Client: The target is ThiS, a thiamine biosynthesis protein from Aliiroseovarius. Where does my 89-residue minibinder sit on it?

Target: MNVIVNGKACDVSARTLADLMEELNFTSPFVATALNAEFIARELRADMWLVDGDQVEILAPMKGG

Starting binder: MSEKELLKAFKEFLEFIEELIEMYDGEFKDVFEEFKNALEEIKDEYEELEKKGKLSKERIKKIRKGLRKLIRRFVRFIRKHLNKDKDKQ

Predicted starting complex, target first:
Amino acid sequence: MNVIVNGKACDVSARTLADLMEELNFTSPFVATALNAEFIARELRADMWLVDGDQVEILAPMKGG
Amino acid sequence: MSEKELLKAFKEFLEFIEELIEMYDGEFKDVFEEFKNALEEIKDEYEELEKKGKLSKERIKKIRKGLRKLIRRFVRFIRKHLNKDKDKQ
């Protein structure tokens, strides 16, 4: 499945937004996510099924790069 | 998506912005406060309509459209300004 994560095309095995977060190692509790420009609460990520071409923004606080 | 799910998203986005406000000073903090204020205005509009029983599907769509615009501005700001700070000084 091909999705766009933070502006970069990624080929991923994830089927939900929650699975995508784990696959890409965004495991910090201080992470905000948007799917197709809609903010998705963390408890809803497992219910957000991805499709090819979905645009995902994963926003983490900066930690010295 | 239910109306309760949208309110949860508002709350979490505001909490995330509040964390950014505490992490940054000066120009970036001011911009994050502007994003927080704009988001609060949208949230307040949503809650006021809900309390008055005037929250139609049409109004929810308009509120979500405005929220999408705000999120796009926020993401654009993060990519443009925070990623650029990796340049050596």
């Amino acid at each position: 499945m091909n999705v766009i994560v933070n502006g970069k095309a990624c080929d991923v095995s994830a089927r939900t937004l929650a699975d995508l977060m784990e696959e890409l190692n965004f495991t910090s509790p201080f992470v905000a996510t948007a799917l197709n420009a809609e903010f998705i609460a963390r408890e809803l990520r497992a219910d957000m099924w991805l499709v090819d071409g979905d645009q995902v923004e994963i926003l983490a606080p900066m930690k010295g790069g | 998506m239910s109306e309760k799910e949208l309110l949860k998203a508002f709350k979490e986005f505001l909490e995330f912005i509040e964390e950014l406000i505490e992490m940054y000073d000066g120009e970036f903090k001011d911009v994050f406060e502007e994003f927080k204020n704009a988001l609060e205005e949208i949230k307040d509009e949503y809650e006021e309509l809900e309390k008055k029983g005037k929250l139609s599907k049409e109004r929810i769509k308009k509120i979500r459209k405005g929220l999408r615009k705000l999120i796009r501005r926020f993401v654009r700001f993060i990519r443009k300004h925070l990623n650029k700070d990796k340049d050596k000084q």

Consultant: Its first and third helices cover a hydrophobic patch that includes target F30, F39, L59 and P61, bordered by charged E38, R42 and E57. All structures and outcomes here are computed predictions, plausible but unconfirmed by measurement. Each design is compared with its parent, the best one so far.

Client: What does A9G/K88L do?

Consultant: Binder A9, in the first helix, rests against target F39, while K88 in the tail has no lasting contact. The design comes out ahead in the prediction and becomes the parent. G9 grazes target F39 and A41, L88 brushes target N6, F26, L59 and A60, and binder M1 meets target M48. Leucine may suit that largely nonpolar surface, but such light contacts explain little.

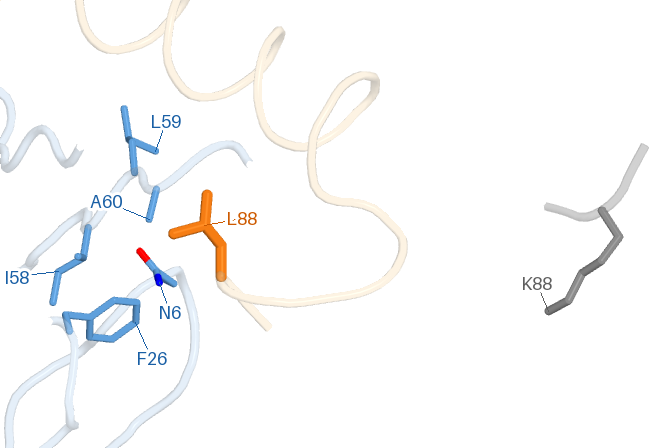
K88L is shown near target N6, F26 and L59, with the old side chain gray, the new one orange and target residues blue. Each close-up shows one of several predicted models, with close polar atoms joined by dashes; the text counts only contacts that most of the models share.

Client: What about F13Q/I71F?

Consultant: Binder F13 and third-helix I71 both touch target F39, with I71 also reaching A37 and E38. The prediction puts this design far behind, with no reliable placement on the target. Losing one aromatic ring and crowding in another may disrupt the packing around F39.

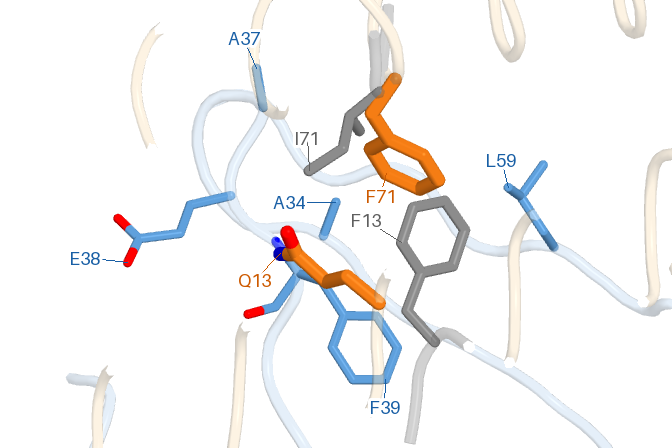
I71F and F13Q are shown with target A37, E38 and F39.

Client: And F28A/K86F?

Consultant: Binder F28, in the second helix, makes no regular target contact; K86 lies against target M62 and hydrogen-bonds to its backbone. This pair comes out far ahead in the prediction and is kept. A28 stays off the interface, while F86 covers target L59, A60 and P61. Binder D85 and D87 form backbone hydrogen bonds with target M62 and A60, respectively. The new ring plausibly anchors the tail, though F28A may also contribute.

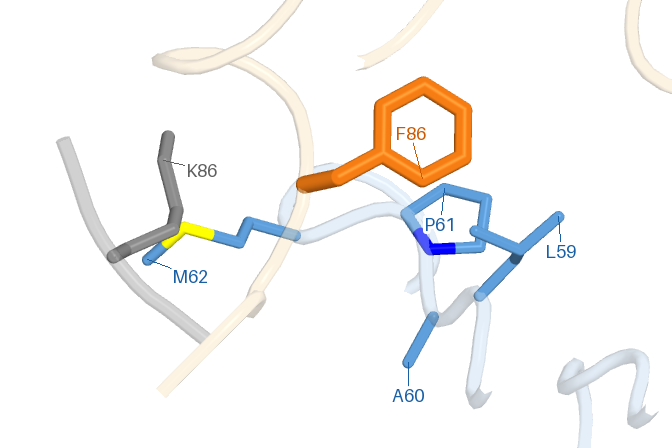
K86F is shown with target L59, A60, P61 and M62.

Client: How does G9P/E12D fare?

Consultant: Binder G9 skims target F39 and A41, and E12 touches target A41 and hydrogen-bonds to the R42 backbone. In the prediction, it falls behind. D12 retains those contacts and P9 meets target F39, but binder M1 and E5 lose packing. Proline probably distorts the first helix.

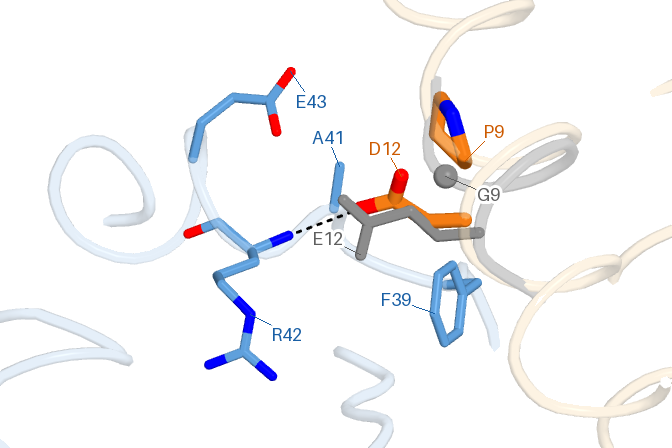
E12D and G9P are shown with target F39, A41 and R42.

Client: What happens with M1Y/E5F?

Consultant: Binder M1 lies against target E38, I40 and M48, and binder E5 against target L44. This one comes out behind in the prediction. F5 still touches L44, but Y1 finds no stable partner, so the lost methionine packing may be the cost.

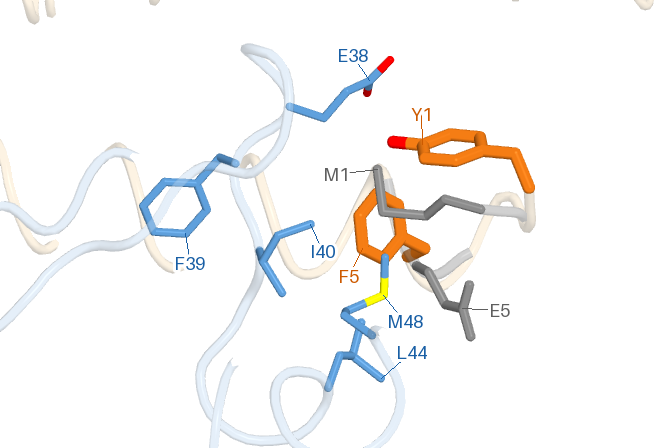
M1Y and E5F are shown with target E38, I40, L44 and M48.

Client: What about I71M/R79H?

Consultant: Binder I71 contacts target A37, E38 and F39; R79 touches target N6 and forms a salt bridge with E57. The design moves ahead in the prediction, and both mutations carry forward. M71 reaches target A34 alongside A37 and F39, while H79 keeps the N6 contact and hydrogen-bonds to E57. The binder's L88 backbone also bonds to target N6, although binder M1 loses some packing. Flexible methionine may fit better than branched isoleucine, but neither mutation is isolated.

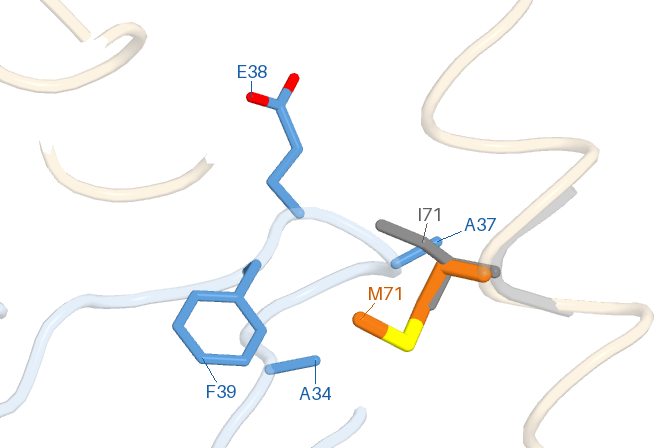
I71M is shown with target A34, A37, E38 and F39.

Client: And F13I/V75R?

Consultant: Binder F13 sits against target F39, and V75 against target E57. The result is far behind in the prediction. I13 still touches F39, and R75 meets target N6 and pairs with E57, but binder R68 loses its salt bridge to target E38. The altered side-chain sizes may shift the helices, outweighing the new charge pair.

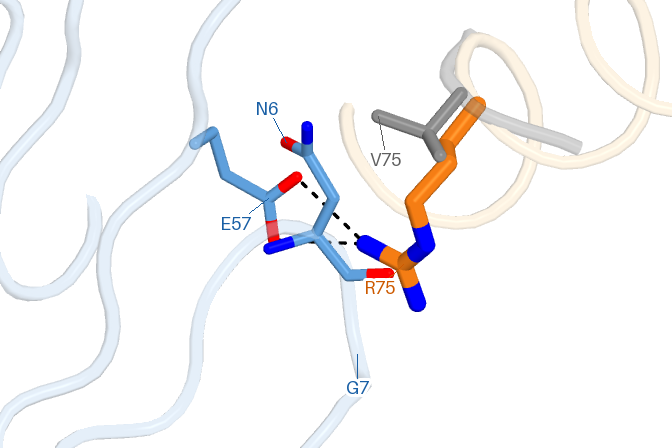
V75R is shown with target N6, G7 and E57.

Client: What comes of F16M/L67Q?

Consultant: Binder F16 spans target F30, V31, A32, L59 and P61, while L67 only grazes target A37. The prediction leaves this pair far behind. M16 loses L59, and Q67 touches target F39 and hydrogen-bonds to the A37 backbone. Methionine probably fills the patch less fully than a ring, and polar glutamine may disturb the binder's own packing.

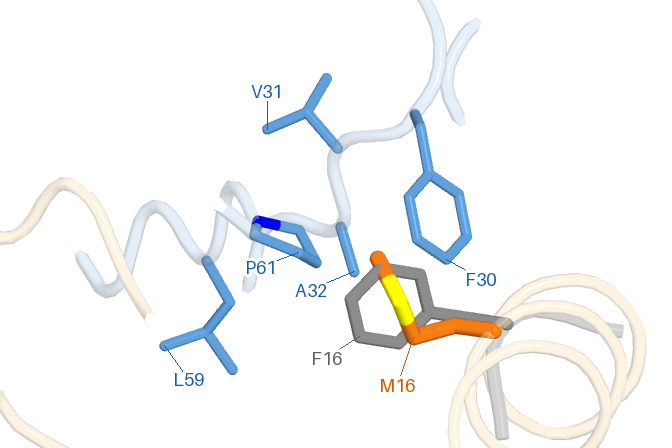
F16M is shown with target F30, A32, L59 and P61.

Client: How about G9A/D85N?

Consultant: Binder G9 lightly touches target F39 and A41, and D85 shares a backbone hydrogen bond with target M62. The design comes out about level in the prediction, so the parent stays. A9 rests on F39, and N85 keeps the bond, which needs no particular side chain. This suggests glycine at position 9 is not essential to the earlier gain.

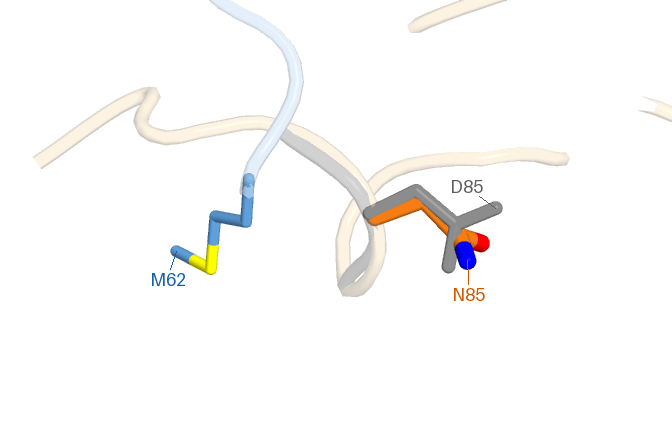
D85N is shown with target M62.

Client: What does E12D/M71I do?

Consultant: In this parent, binder E12 touches target F39, A41 and R42, holding R42 through both a salt bridge and a hydrogen bond to its backbone. Binder M71 contacts target A34, A37 and F39. The pair lands behind in the prediction. D12 keeps only A41 and the hydrogen bond, while I71 trades target A34 for E38. Shorter reach may matter at both positions.

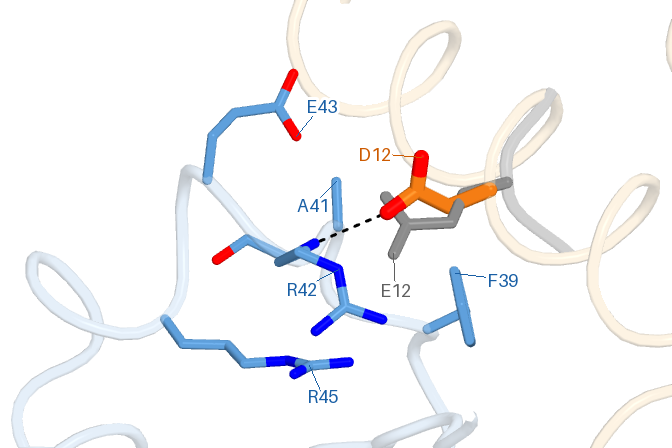
E12D is shown with target F39, A41 and R42.

Client: And M1H/K84W?

Consultant: Binder M1 touches target E38, and K84, near the third helix's end, brushes target M62. This design comes out far behind in the prediction. H1 moves to target M48, and W84 covers target L59, A60 and P61. Binder F86 loses A60 and P61, and binder D85 its backbone bond, so tryptophan seems to compete with the tail for one surface.

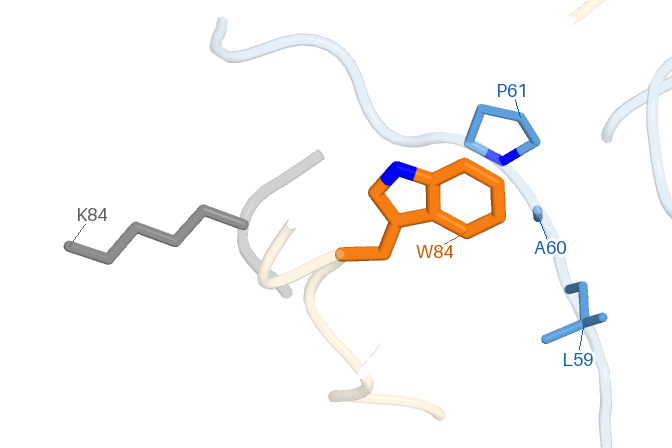
K84W is shown with target L59, A60 and P61.

Client: What about E12M/I78R?

Consultant: Binder E12 pairs with target R42, and third-helix I78 just reaches target L59. In the prediction it ends far behind, without a dependable bound arrangement. There are no new contacts to interpret, but methionine cannot form the salt bridge, and arginine brings charge near a hydrophobic surface.

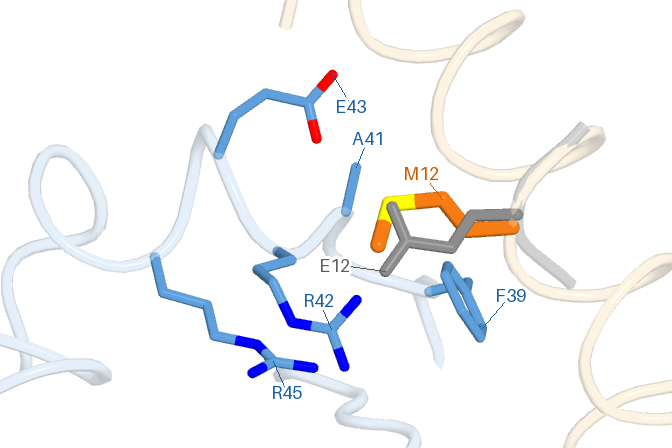
E12M is overlaid on the parent's pose near target F39, A41 and R42.

Client: How does R64S/H79K fare?

Consultant: Binder R64 forms a salt bridge with target E38; H79 touches target N6 and hydrogen-bonds to E57. The prediction places it far behind. S64 hardly reaches E38, while K79 keeps N6 and forms a salt bridge with E57. Binder L88 loses its bond to target N6. The new charge pair apparently cannot offset those losses.

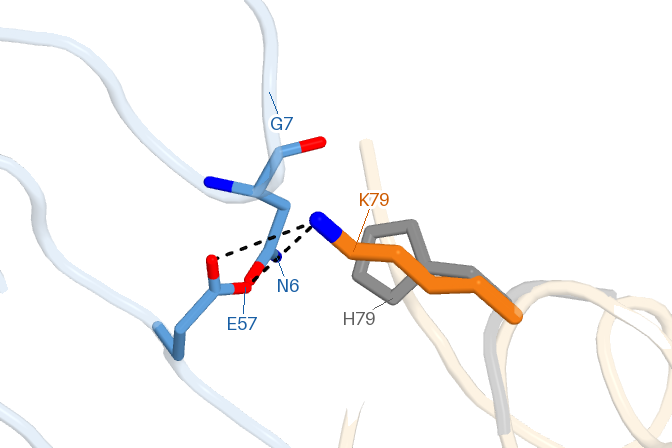
H79K is shown with target N6, G7 and E57.

Client: And F10L/E48S?

Consultant: Neither binder F10, in the first helix, nor E48, in the second, consistently touches the target. Design and parent come out roughly even in the prediction, and the parent is retained. Both replacements also stay off the interface, which likely explains it.

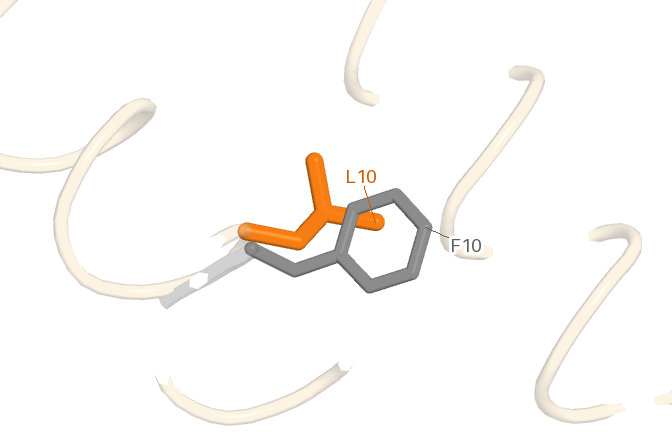
F10L is shown with no target residue close enough to draw.

Client: What happens with F13L/R68P?

Consultant: Binder F13 contacts target F39, while R68 lies against target A37 and forms a salt bridge with E38. This pair drops far behind in the prediction. L13 keeps F39, but P68 retains only A37. Proline removes the charge and probably disrupts the third helix; losing the ring at 13 may add to that.

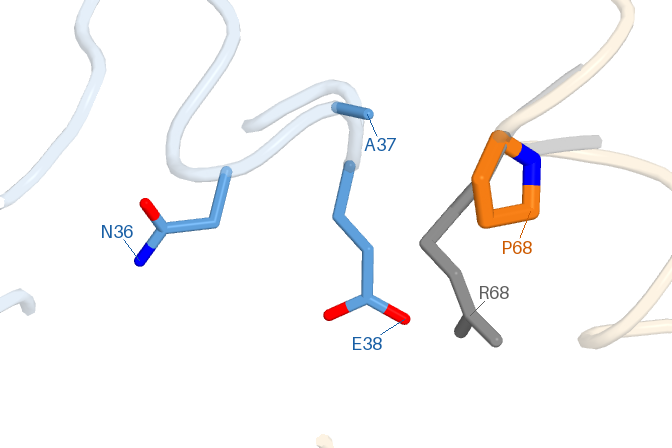
R68P is shown with target N36, A37 and E38.

Client: What about F13I/F16Y?

Consultant: Binder F13 meets target F39, and F16 covers target F30, V31, A32, L59 and P61. The design comes out behind in the prediction. Those contacts persist, and Y16 adds a hydrogen bond to the target's L59 backbone, though binder L88 loses its bond to target N6. Isoleucine may fit less well, or burying a hydroxyl may cost more than its bond returns.

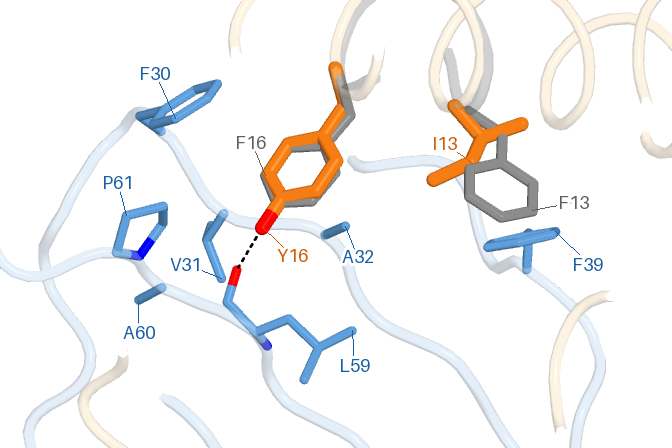
F16Y and F13I are shown with target F30, F39, L59 and P61.

Client: And F16H/F86H?

Consultant: Both binder phenylalanines touch target L59 and P61, with F16 also covering F30 through A32, and F86 covering A60. The prediction has this design far behind. H16 keeps only target V31 and A32, hydrogen-bonding to the V31 backbone. H86 has no lasting contact, and binder D85 loses its backbone bond. Histidine is probably too small and polar for this patch.

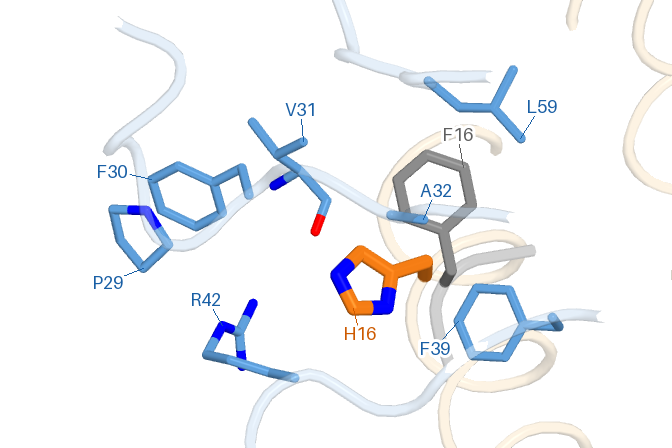
F16H is shown with target F30, V31, A32 and L59.

Client: Which design is best overall?

Consultant: The one carrying A9G/F28A/I71M/R79H/K86F/K88L. It comes out far ahead of the start in the prediction, with a confidently modelled interface.

Its sequence: MSEKELLKGFKEFLEFIEELIEMYDGEAKDVFEEFKNALEEIKDEYEELEKKGKLSKERIKKIRKGLRKLMRRFVRFIHKHLNKDFDLQ

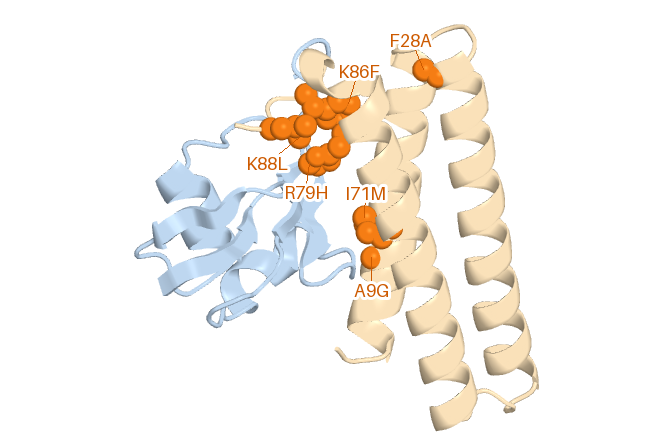
The final complex is shown with the target pale blue, the binder pale orange and side chains that differ from the start as orange spheres.

Client: So what does this target want from a binder?

Consultant: The predictions favor a hydrophobic centre: binder F16 and F86 around target L59 and P61, and binder F13 and flexible M71 against target F39. At the rim, they favor long charged side chains, with binder E12 reaching target R42, and binder R64 and R68 reaching target E38. Near target E57, the preferred design has compact V75 and hydrogen-bonding H79, and its tail makes backbone bonds to target A60, M62 and N6.

Because the mutations come in pairs, these individual preferences are inferences. Still, the predictions favor avoiding proline in the contacting helices, smaller or more polar replacements for the central rings, shortened salt-bridge partners, and a bulky residue at binder position 84 that competes with F86.